# Shaping a nanobody against a LysM protein

The starting design is a nanobody that sits against a mostly helical patch of its target, a LysM peptidoglycan-binding domain-containing protein from Actinomycetes. Structures and outcomes are computed, not measured: every verdict on binding is a prediction from a modelled interface.

Target sequence: MATPRASDDEGVVVMPGDTLWSIAASRSGPFASDLDIALEWPKWYAANKTTIGEDPAVLHPGQVLKPPPRT

Starting nanobody: QVQLQESGGGLVQPGGSLRLSCAASGFNSNTLVESWVRQAPGEGREWVSAIAWFDGKTYYADSVKGRFTIARDNVKNTLYLLMDSLKSDDTAVYYCARIELIPEEGTVEIIWGQGTQVTVSS

Co-folded model of the target and the binder:
Amino acid sequence: MATPRASDDEGVVVMPGDTLWSIAASRSGPFASDLDIALEWPKWYAANKTTIGEDPAVLHPGQVLKPPPRT
Amino acid sequence: QVQLQESGGGLVQPGGSLRLSCAASGFNSNTLVESWVRQAPGEGREWVSAIAWFDGKTYYADSVKGRFTIARDNVKNTLYLLMDSLKSDDTAVYYCARIELIPEEGTVEIIWGQGTQVTVSS
């Protein structure tokens, strides 16, 4: 069972310029490849679709995104 | 439900080229990523390339950068992997895979094709 730090977070606040890519990258560690991140951001979208809406490319500063469940 | 069928594999000499195709039967708005994954004999599956549905950006494993190209033909509902400069290390079964949204669960699932064999041998 991985540490549930993500479940202890109150969420990631979207900042100007953030994308699902950059948020997923920031949580993937410094050695994640572009491919690792490409496979991770869909989990962020799925966990936050209600907040983000129908277009994964559109984030608004101030939105609060919860980390996807670790498996 | 989306079904994926790969084709285009075969035997090729080192330095040669192949084009793999992955025909999808049906569309849905839940596809987030389309990808190619390979499995060499006795090894686990290795993600090779991906293309994001919403913006068409492409991504590659370091082992194939500069040699492989992923592309999508929306008219034919077909994903391609163009493989150039093939090496014996590229020998594997190649699968297409889609990462699909499960909206009610807030998760994703992976839809797999049946695979096509690529053999690089002199």

Numbering runs sequentially along each chain, not by an antibody scheme. In the binder's CDR1 loop, L32 rests on target P42 and Y45, and V33 on target W41. In CDR2, F54 meets target W41, P56 and A57, while Y59 covers target W21, D34, L35 and A38. Framework W47 lies against target L35 and L39.

From CDR3, I99 touches target L39 and P42, L101 meets target A46 and K49, and V108 sits on target P42 and K43. Binder G106 shares a backbone hydrogen bond with target A47. Each round alters the working design, the best one so far.

## Round 1: P103E

Problem: What happens when CDR3 trades a proline for glutamate, P103E?

Solution: The swap comes out ahead in the prediction and is kept. Proline has no stable contact, whereas glutamate lies against target K49 and forms a salt bridge with it. That pairing of opposite charges probably outweighs both the nearby negative charge of target E54 and binder F54's loss of contact with target A57.

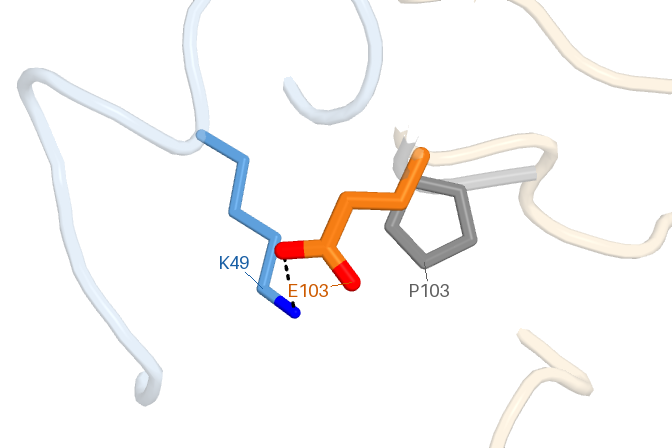
P103E beside target K49, with the old side chain gray, the new one orange and the target's residues blue. Each close-up shows one of several predicted models, with close polar atoms joined by dashes; a bond that most other predictions lack is treated as absent in the text.

## Round 2: A52Q and G106Q

Problem: How do two glutamines fare, A52Q in CDR2 and G106Q in CDR3?

Solution: The prediction puts the pair ahead, and both join the working design. Alanine only grazes target W41, but the longer Q52 presses against it and adds a hydrogen bond. Position 106 exchanges its backbone bond to target A47 for a hydrogen bond to target K66. Either swap, or both, could supply the gain.

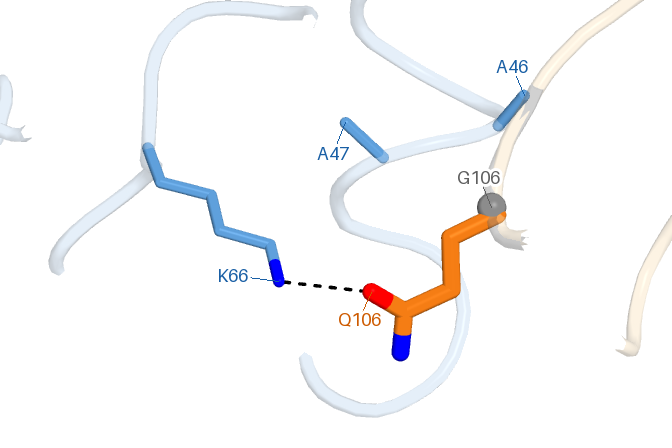
G106Q with target A46, A47 and K66.

## Round 3: E104S and Q106K

Problem: Does making CDR3 more positive with E104S and Q106K matter?

Solution: The variant comes out about level, so neither swap is kept. Position 104 has no lasting contact either way. K106 gives up the hydrogen bond to target K66 and merely brushes target A46, A47 and T50, while binder E103 turns up near target E54 again. The K66 bond appears dispensable.

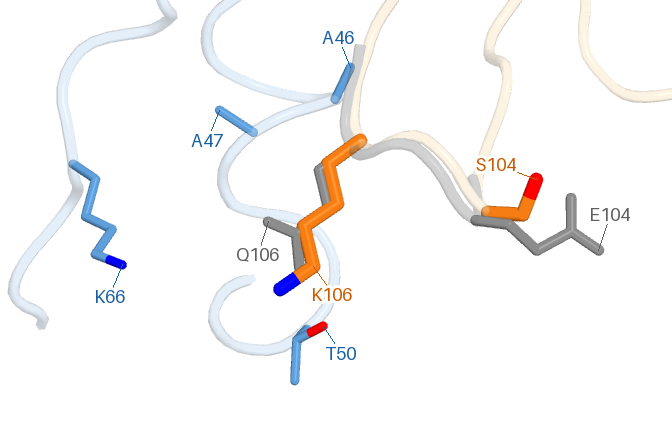
Q106K and E104S with target A46, A47, T50 and K66.

## Round 4: E104S

Problem: What does E104S do alone?

Solution: The prediction hardly moves, and E104 stays. Neither glutamate nor serine steadily engages the target from this CDR3 position, which may explain why removing the charge matters so little.

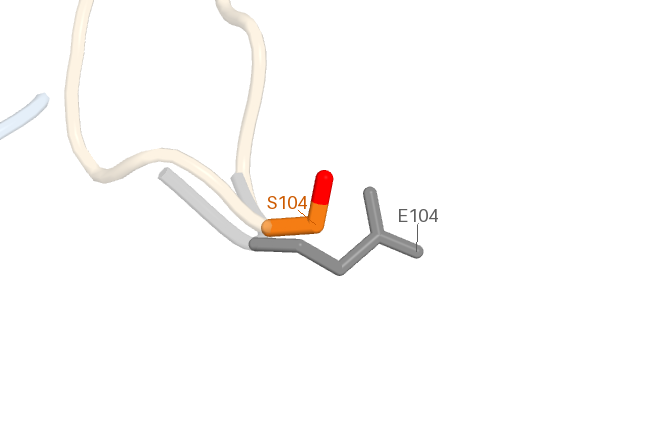
E104S, with no target residue near enough to draw.

## Round 5: T107S

Problem: What follows when T107S removes a methyl group from CDR3?

Solution: It is roughly a tie, and T107 remains. Both side chains only skim target A46, so there is little packing to lose. Elsewhere, binder Y59 gains a hydrogen bond to target W21 and binder E103 approaches target E54, with no clear net effect.

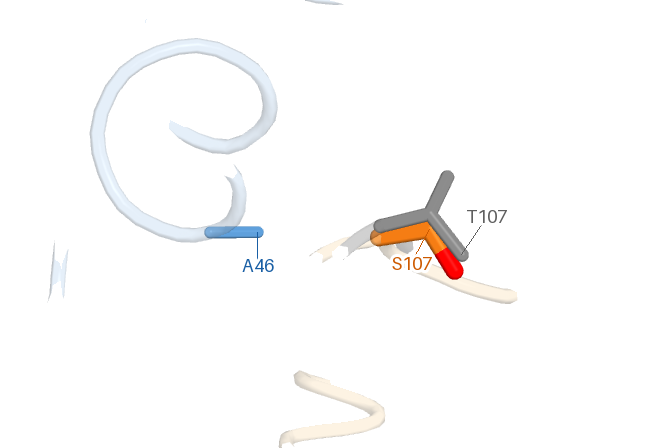
T107S beside target A46.

## Round 6: Y59V, I102V and Q106K

Problem: Where does Y59V in CDR2 lead when joined by I102V and Q106K in CDR3?

Solution: This trio comes out ahead in the prediction and is carried forward. Here tyrosine contacts target D34, L35 and A38; the smaller valine contacts target W21, D34 and L35. Binder Q52 and K57 also settle against W21, perhaps because removing the ring makes room.

Position 102 still has no stable partner, and K106 drops the bond to target K66 for a light touch on target A46 and A47. The packing around W21 is a plausible cause, but no swap is isolated.

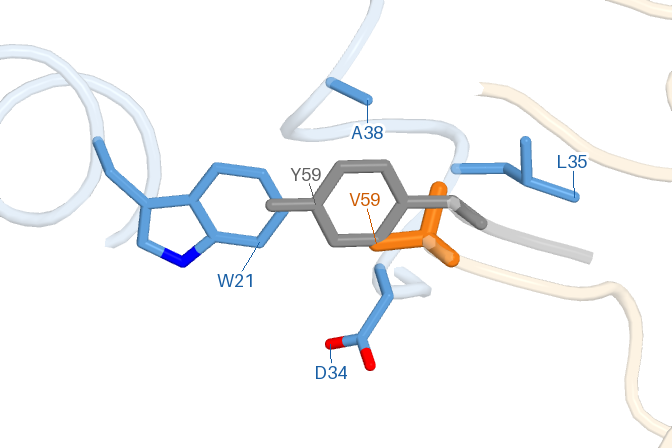
Y59V among target W21, D34, L35 and A38.

## Round 7: W53R, V59Y and K106G

Problem: What if W53R in CDR2 accompanies two returns to starting residues, V59Y and K106G?

Solution: The combination falls behind in the prediction and is dropped. Position 53 makes no consistent contact as either residue. Y59 adds target A38 and G106 recovers its backbone bond to target A47, yet binder Q52 and K57 both lose target W21. The restored contacts may be worth less than those lost.

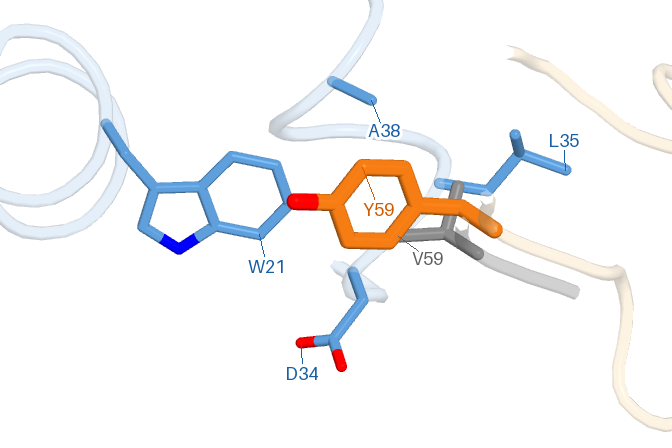
V59Y with target W21, D34, L35 and A38.

## Round 8: E103K, K106R and V108E

Problem: How does CDR3 respond to rearranged charges, E103K, K106R and V108E?

Solution: It comes out far behind, leaving the working design unchanged. K103 loses the salt bridge to target K49, whose charge it now shares. E108 keeps target K43 but leaves the nonpolar ring of target P42. R106 gains a hydrogen bond to target T50, and binder L32 and L101 pick up target W41 and Y45, respectively. The losses at 103 and 108 are likely causes, though their shares are unknown.

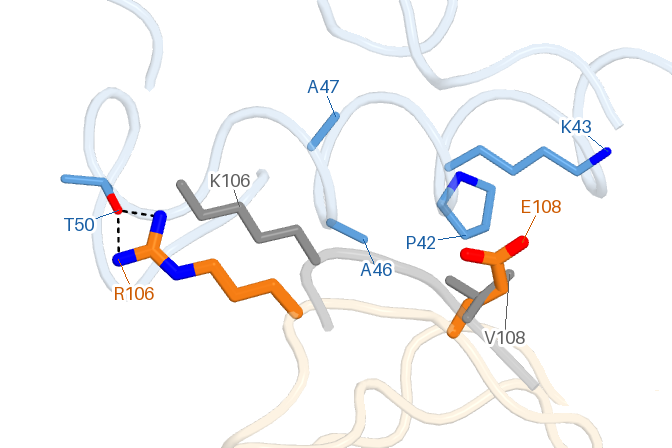
V108E and K106R with target P42, K43, A46, A47 and T50.

## Round 9: I99W, T107L and V108W

Problem: What do larger hydrophobic residues, I99W, T107L and V108W, do in CDR3?

Solution: They land far behind in the prediction and are discarded. Beforehand, I99 and V108 both rest on target P42, and T107 grazes target A46. The variant cannot be placed reliably, so its contacts are unknown. Two tryptophans may be too bulky for a helical surface that accommodates isoleucine and valine.

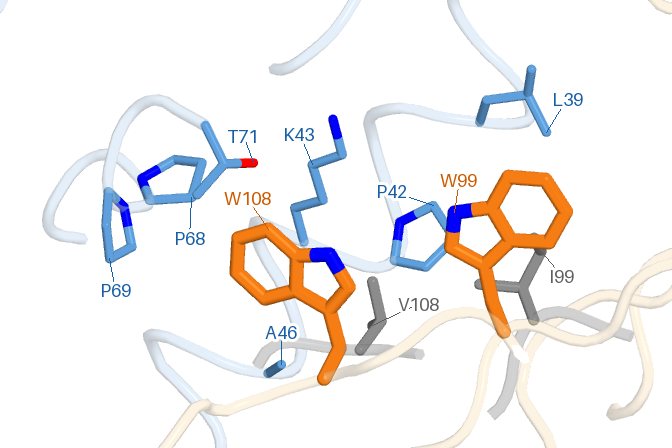
V108W and I99W with target residues including L39, P42, K43 and A46.

## Round 10: F54I, I99P and T107S

Problem: How does F54I in CDR2 combine with I99P and T107S in CDR3?

Solution: The prediction leaves this set far behind, and none is kept. No trustworthy arrangement emerges to show what becomes of F54's contacts with target W41, P56 and A57, or I99's with target L39 and P42. Losing an aromatic ring could cost packing, and proline could distort CDR3 by restricting its backbone. T107S, neutral earlier, is a less likely cause.

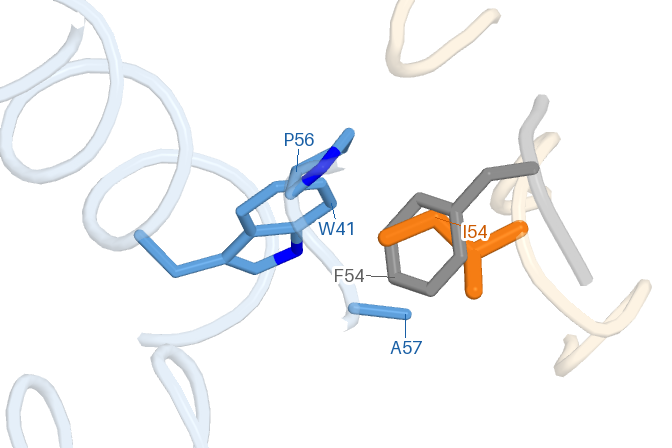
F54I with target W41, P56 and A57.

## Round 11: L32Y, Q52L and K57W

Problem: What comes of L32Y in CDR1 with Q52L and K57W in CDR2?

Solution: The variant comes out far behind and is set aside. Its position on the target is too uncertain to read contacts from. Leucine cannot reproduce the side-chain hydrogen bonding available to Q52 beside target W41. The new rings might also crowd target P42 and Y45, where L32 sits, and target W21, where K57 sits.

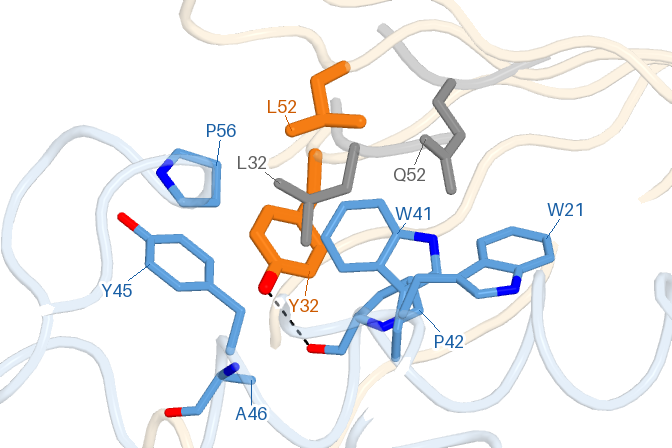
L32Y and Q52L with target residues including W21, W41, P42 and Y45.

## Round 12: V108M

Problem: Does shape matter when V108M exchanges one nonpolar CDR3 residue for another?

Solution: Methionine comes out behind in the prediction, so valine stays. V108 touches both target P42 and K43, but M108 retains only K43. A short, branched side chain seems to fit against the proline better than a long, flexible one.

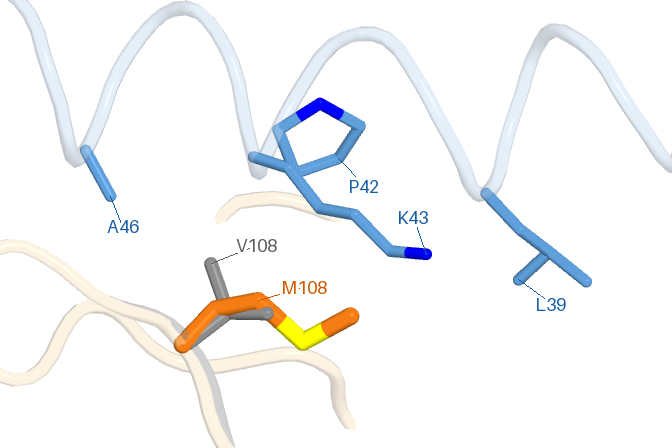
V108M with target L39, P42, K43 and A46.

## Round 13: F54I

Problem: What does F54I do in CDR2 by itself?

Solution: The swap finishes behind and is not adopted. Isoleucine holds target P56 and A57 but loses target W41, and a new contact from binder L32 to W41 does not make up the difference. Phenylalanine's broad ring probably helps by spanning the helix tryptophan and the neighboring loop.

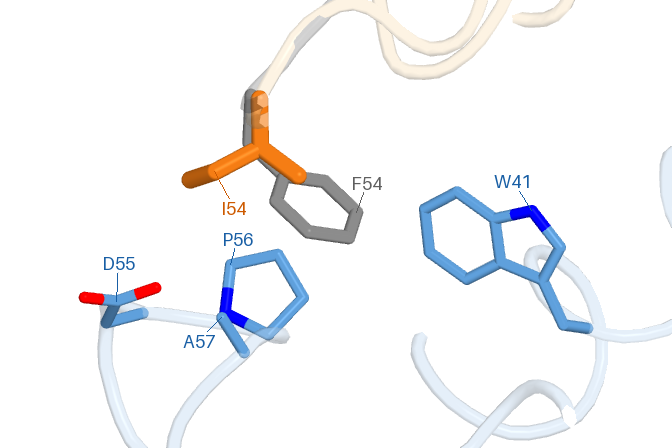
F54I beside target W41, D55, P56 and A57.

## Round 14: V59I

Problem: What is one extra carbon worth in CDR2, through V59I?

Solution: The two designs run about even, and V59 remains. Isoleucine preserves the contacts with target W21, D34 and L35 and adds target A38. Either branched residue seems to fit, and an additional contact need not improve predicted binding.

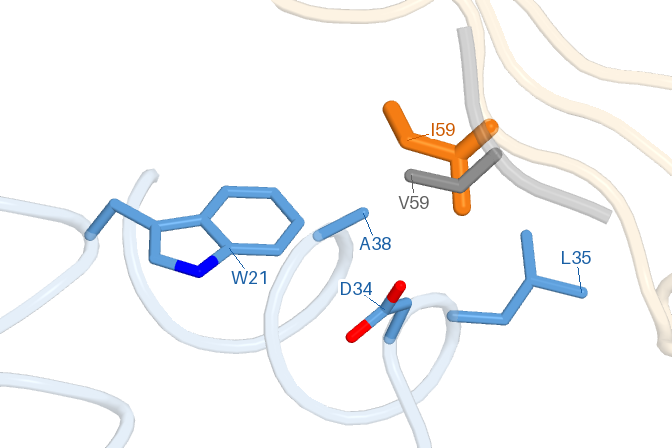
V59I among target W21, D34, L35 and A38.

## Round 15: F54V

Problem: How does a compact valine fare in CDR2, as F54V?

Solution: The prediction places it behind, so F54 stays. Valine reaches target P56 but neither W41 nor A57, although binder L32 again picks up W41. As with isoleucine, being nonpolar appears insufficient without the ring's reach.

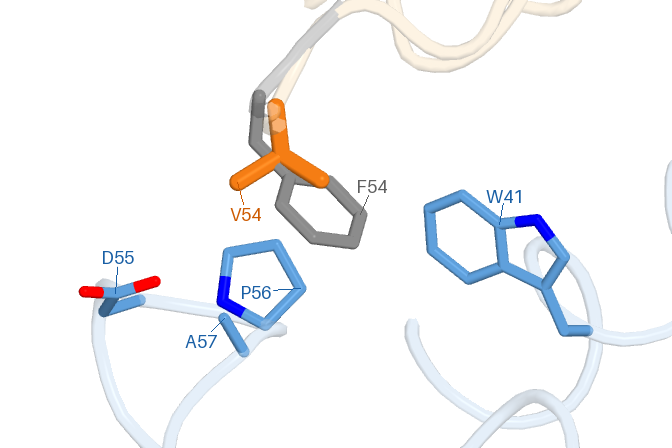
F54V beside target W41, D55, P56 and A57.

## Round 16: L32F and F54Y

Problem: What happens with L32F in CDR1 and F54Y in CDR2?

Solution: The pair comes out far behind in the prediction and is rejected. F32 keeps target P42 and Y45 and adds W41, while Y54 keeps target W41 and A57 but loses P56. Binder V33 also loses target W41, and binder V59 loses target W21. The added ring and hydroxyl may disturb packing around both tryptophans, but neither swap can be blamed alone.

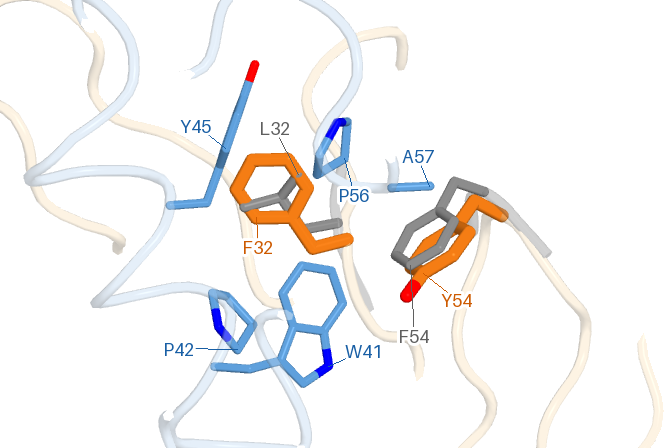
L32F and F54Y with target W41, P42, Y45, P56 and A57.

## Round 17: Q52T and V59Y

Problem: How does CDR2 take Q52T together with V59Y?

Solution: This version trails the working design and is dropped. The shorter T52 still touches target W41 but loses the hydrogen bond and its contact with target W21. Y59 trades W21 for target A38, and binder K57 leaves W21 too. Either the missing bond or the retreat from W21 could explain the result.

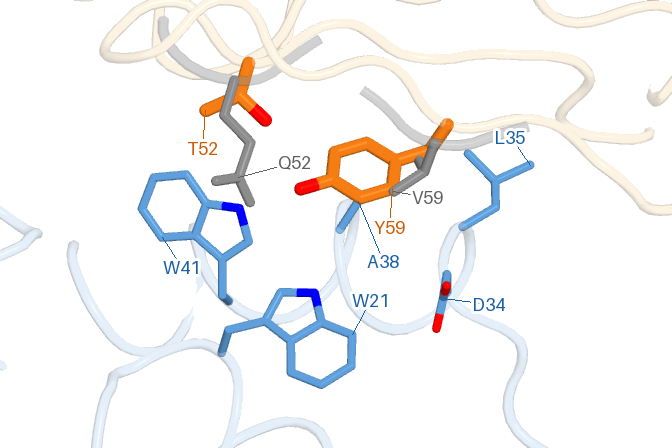
V59Y and Q52T with target W21, D34, L35, A38 and W41.

## Round 18: V59Y and K106G

Problem: What do V59Y and K106G do with binder W53 left in place?

Solution: They come out behind in the prediction, and the working design stands. As in round 7, Y59 adds target A38, G106 bonds to the backbone of target A47, and binder Q52 and K57 lose target W21. W53R is therefore not needed for a setback. Every return to Y59 costs these W21 contacts, which points toward the tyrosine, although it is never tested alone.

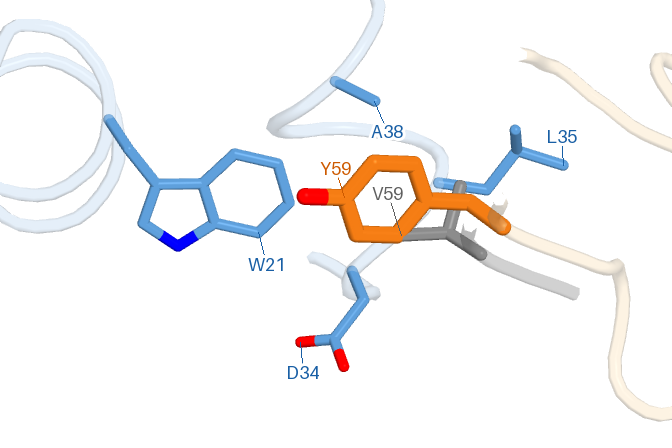
V59Y beside target W21, D34, L35 and A38.

## The resulting design

The best design is the one from round 6, which comes out far ahead of the start in the prediction and has a confidently modelled interface. Relative to the start, it carries A52Q, Y59V, I102V, P103E and G106K.

Final nanobody: QVQLQESGGGLVQPGGSLRLSCAASGFNSNTLVESWVRQAPGEGREWVSAIQWFDGKTVYADSVKGRFTIARDNVKNTLYLLMDSLKSDDTAVYYCARIELVEEEKTVEIIWGQGTQVTVSS

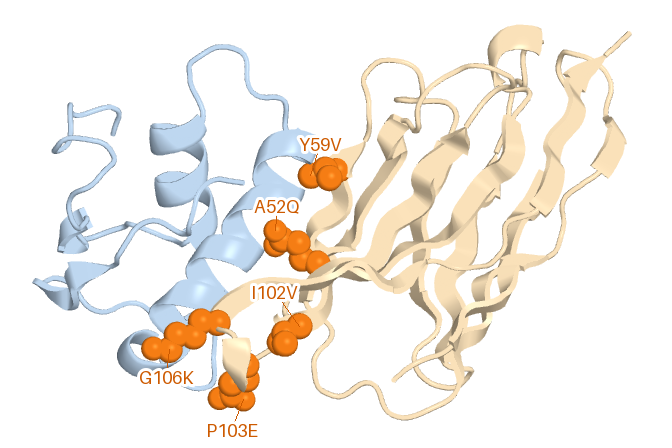
The whole final complex, with the target pale blue, the binder pale orange and side chains that differ from the start as orange spheres.

## What this target wants

The predictions favor closely fitted nonpolar side chains along the target's helical face. Binder L32, I99 and V108 surround target P42, binder V33 meets target W41, and binder W47 and L101 extend the patch. Single swaps give the clearest preferences: phenylalanine over isoleucine or valine at 54, and valine over methionine at 108.

They also favor glutamate at binder 103, opposite target K49. With less certainty, because the swaps come in groups, they favor glutamine at 52 to hydrogen-bond with target W41, and valine or isoleucine at 59, which may leave room for binder Q52 and K57 to reach target W21. Binder positions 102, 104, 106 and 107 contribute little direct contact in the final design.

The changes to avoid, on these predictions, are the combinations that reverse the charge at 103 while charging 108, put proline or tryptophan at 99, or add aromatic bulk at 32, 57 or 108.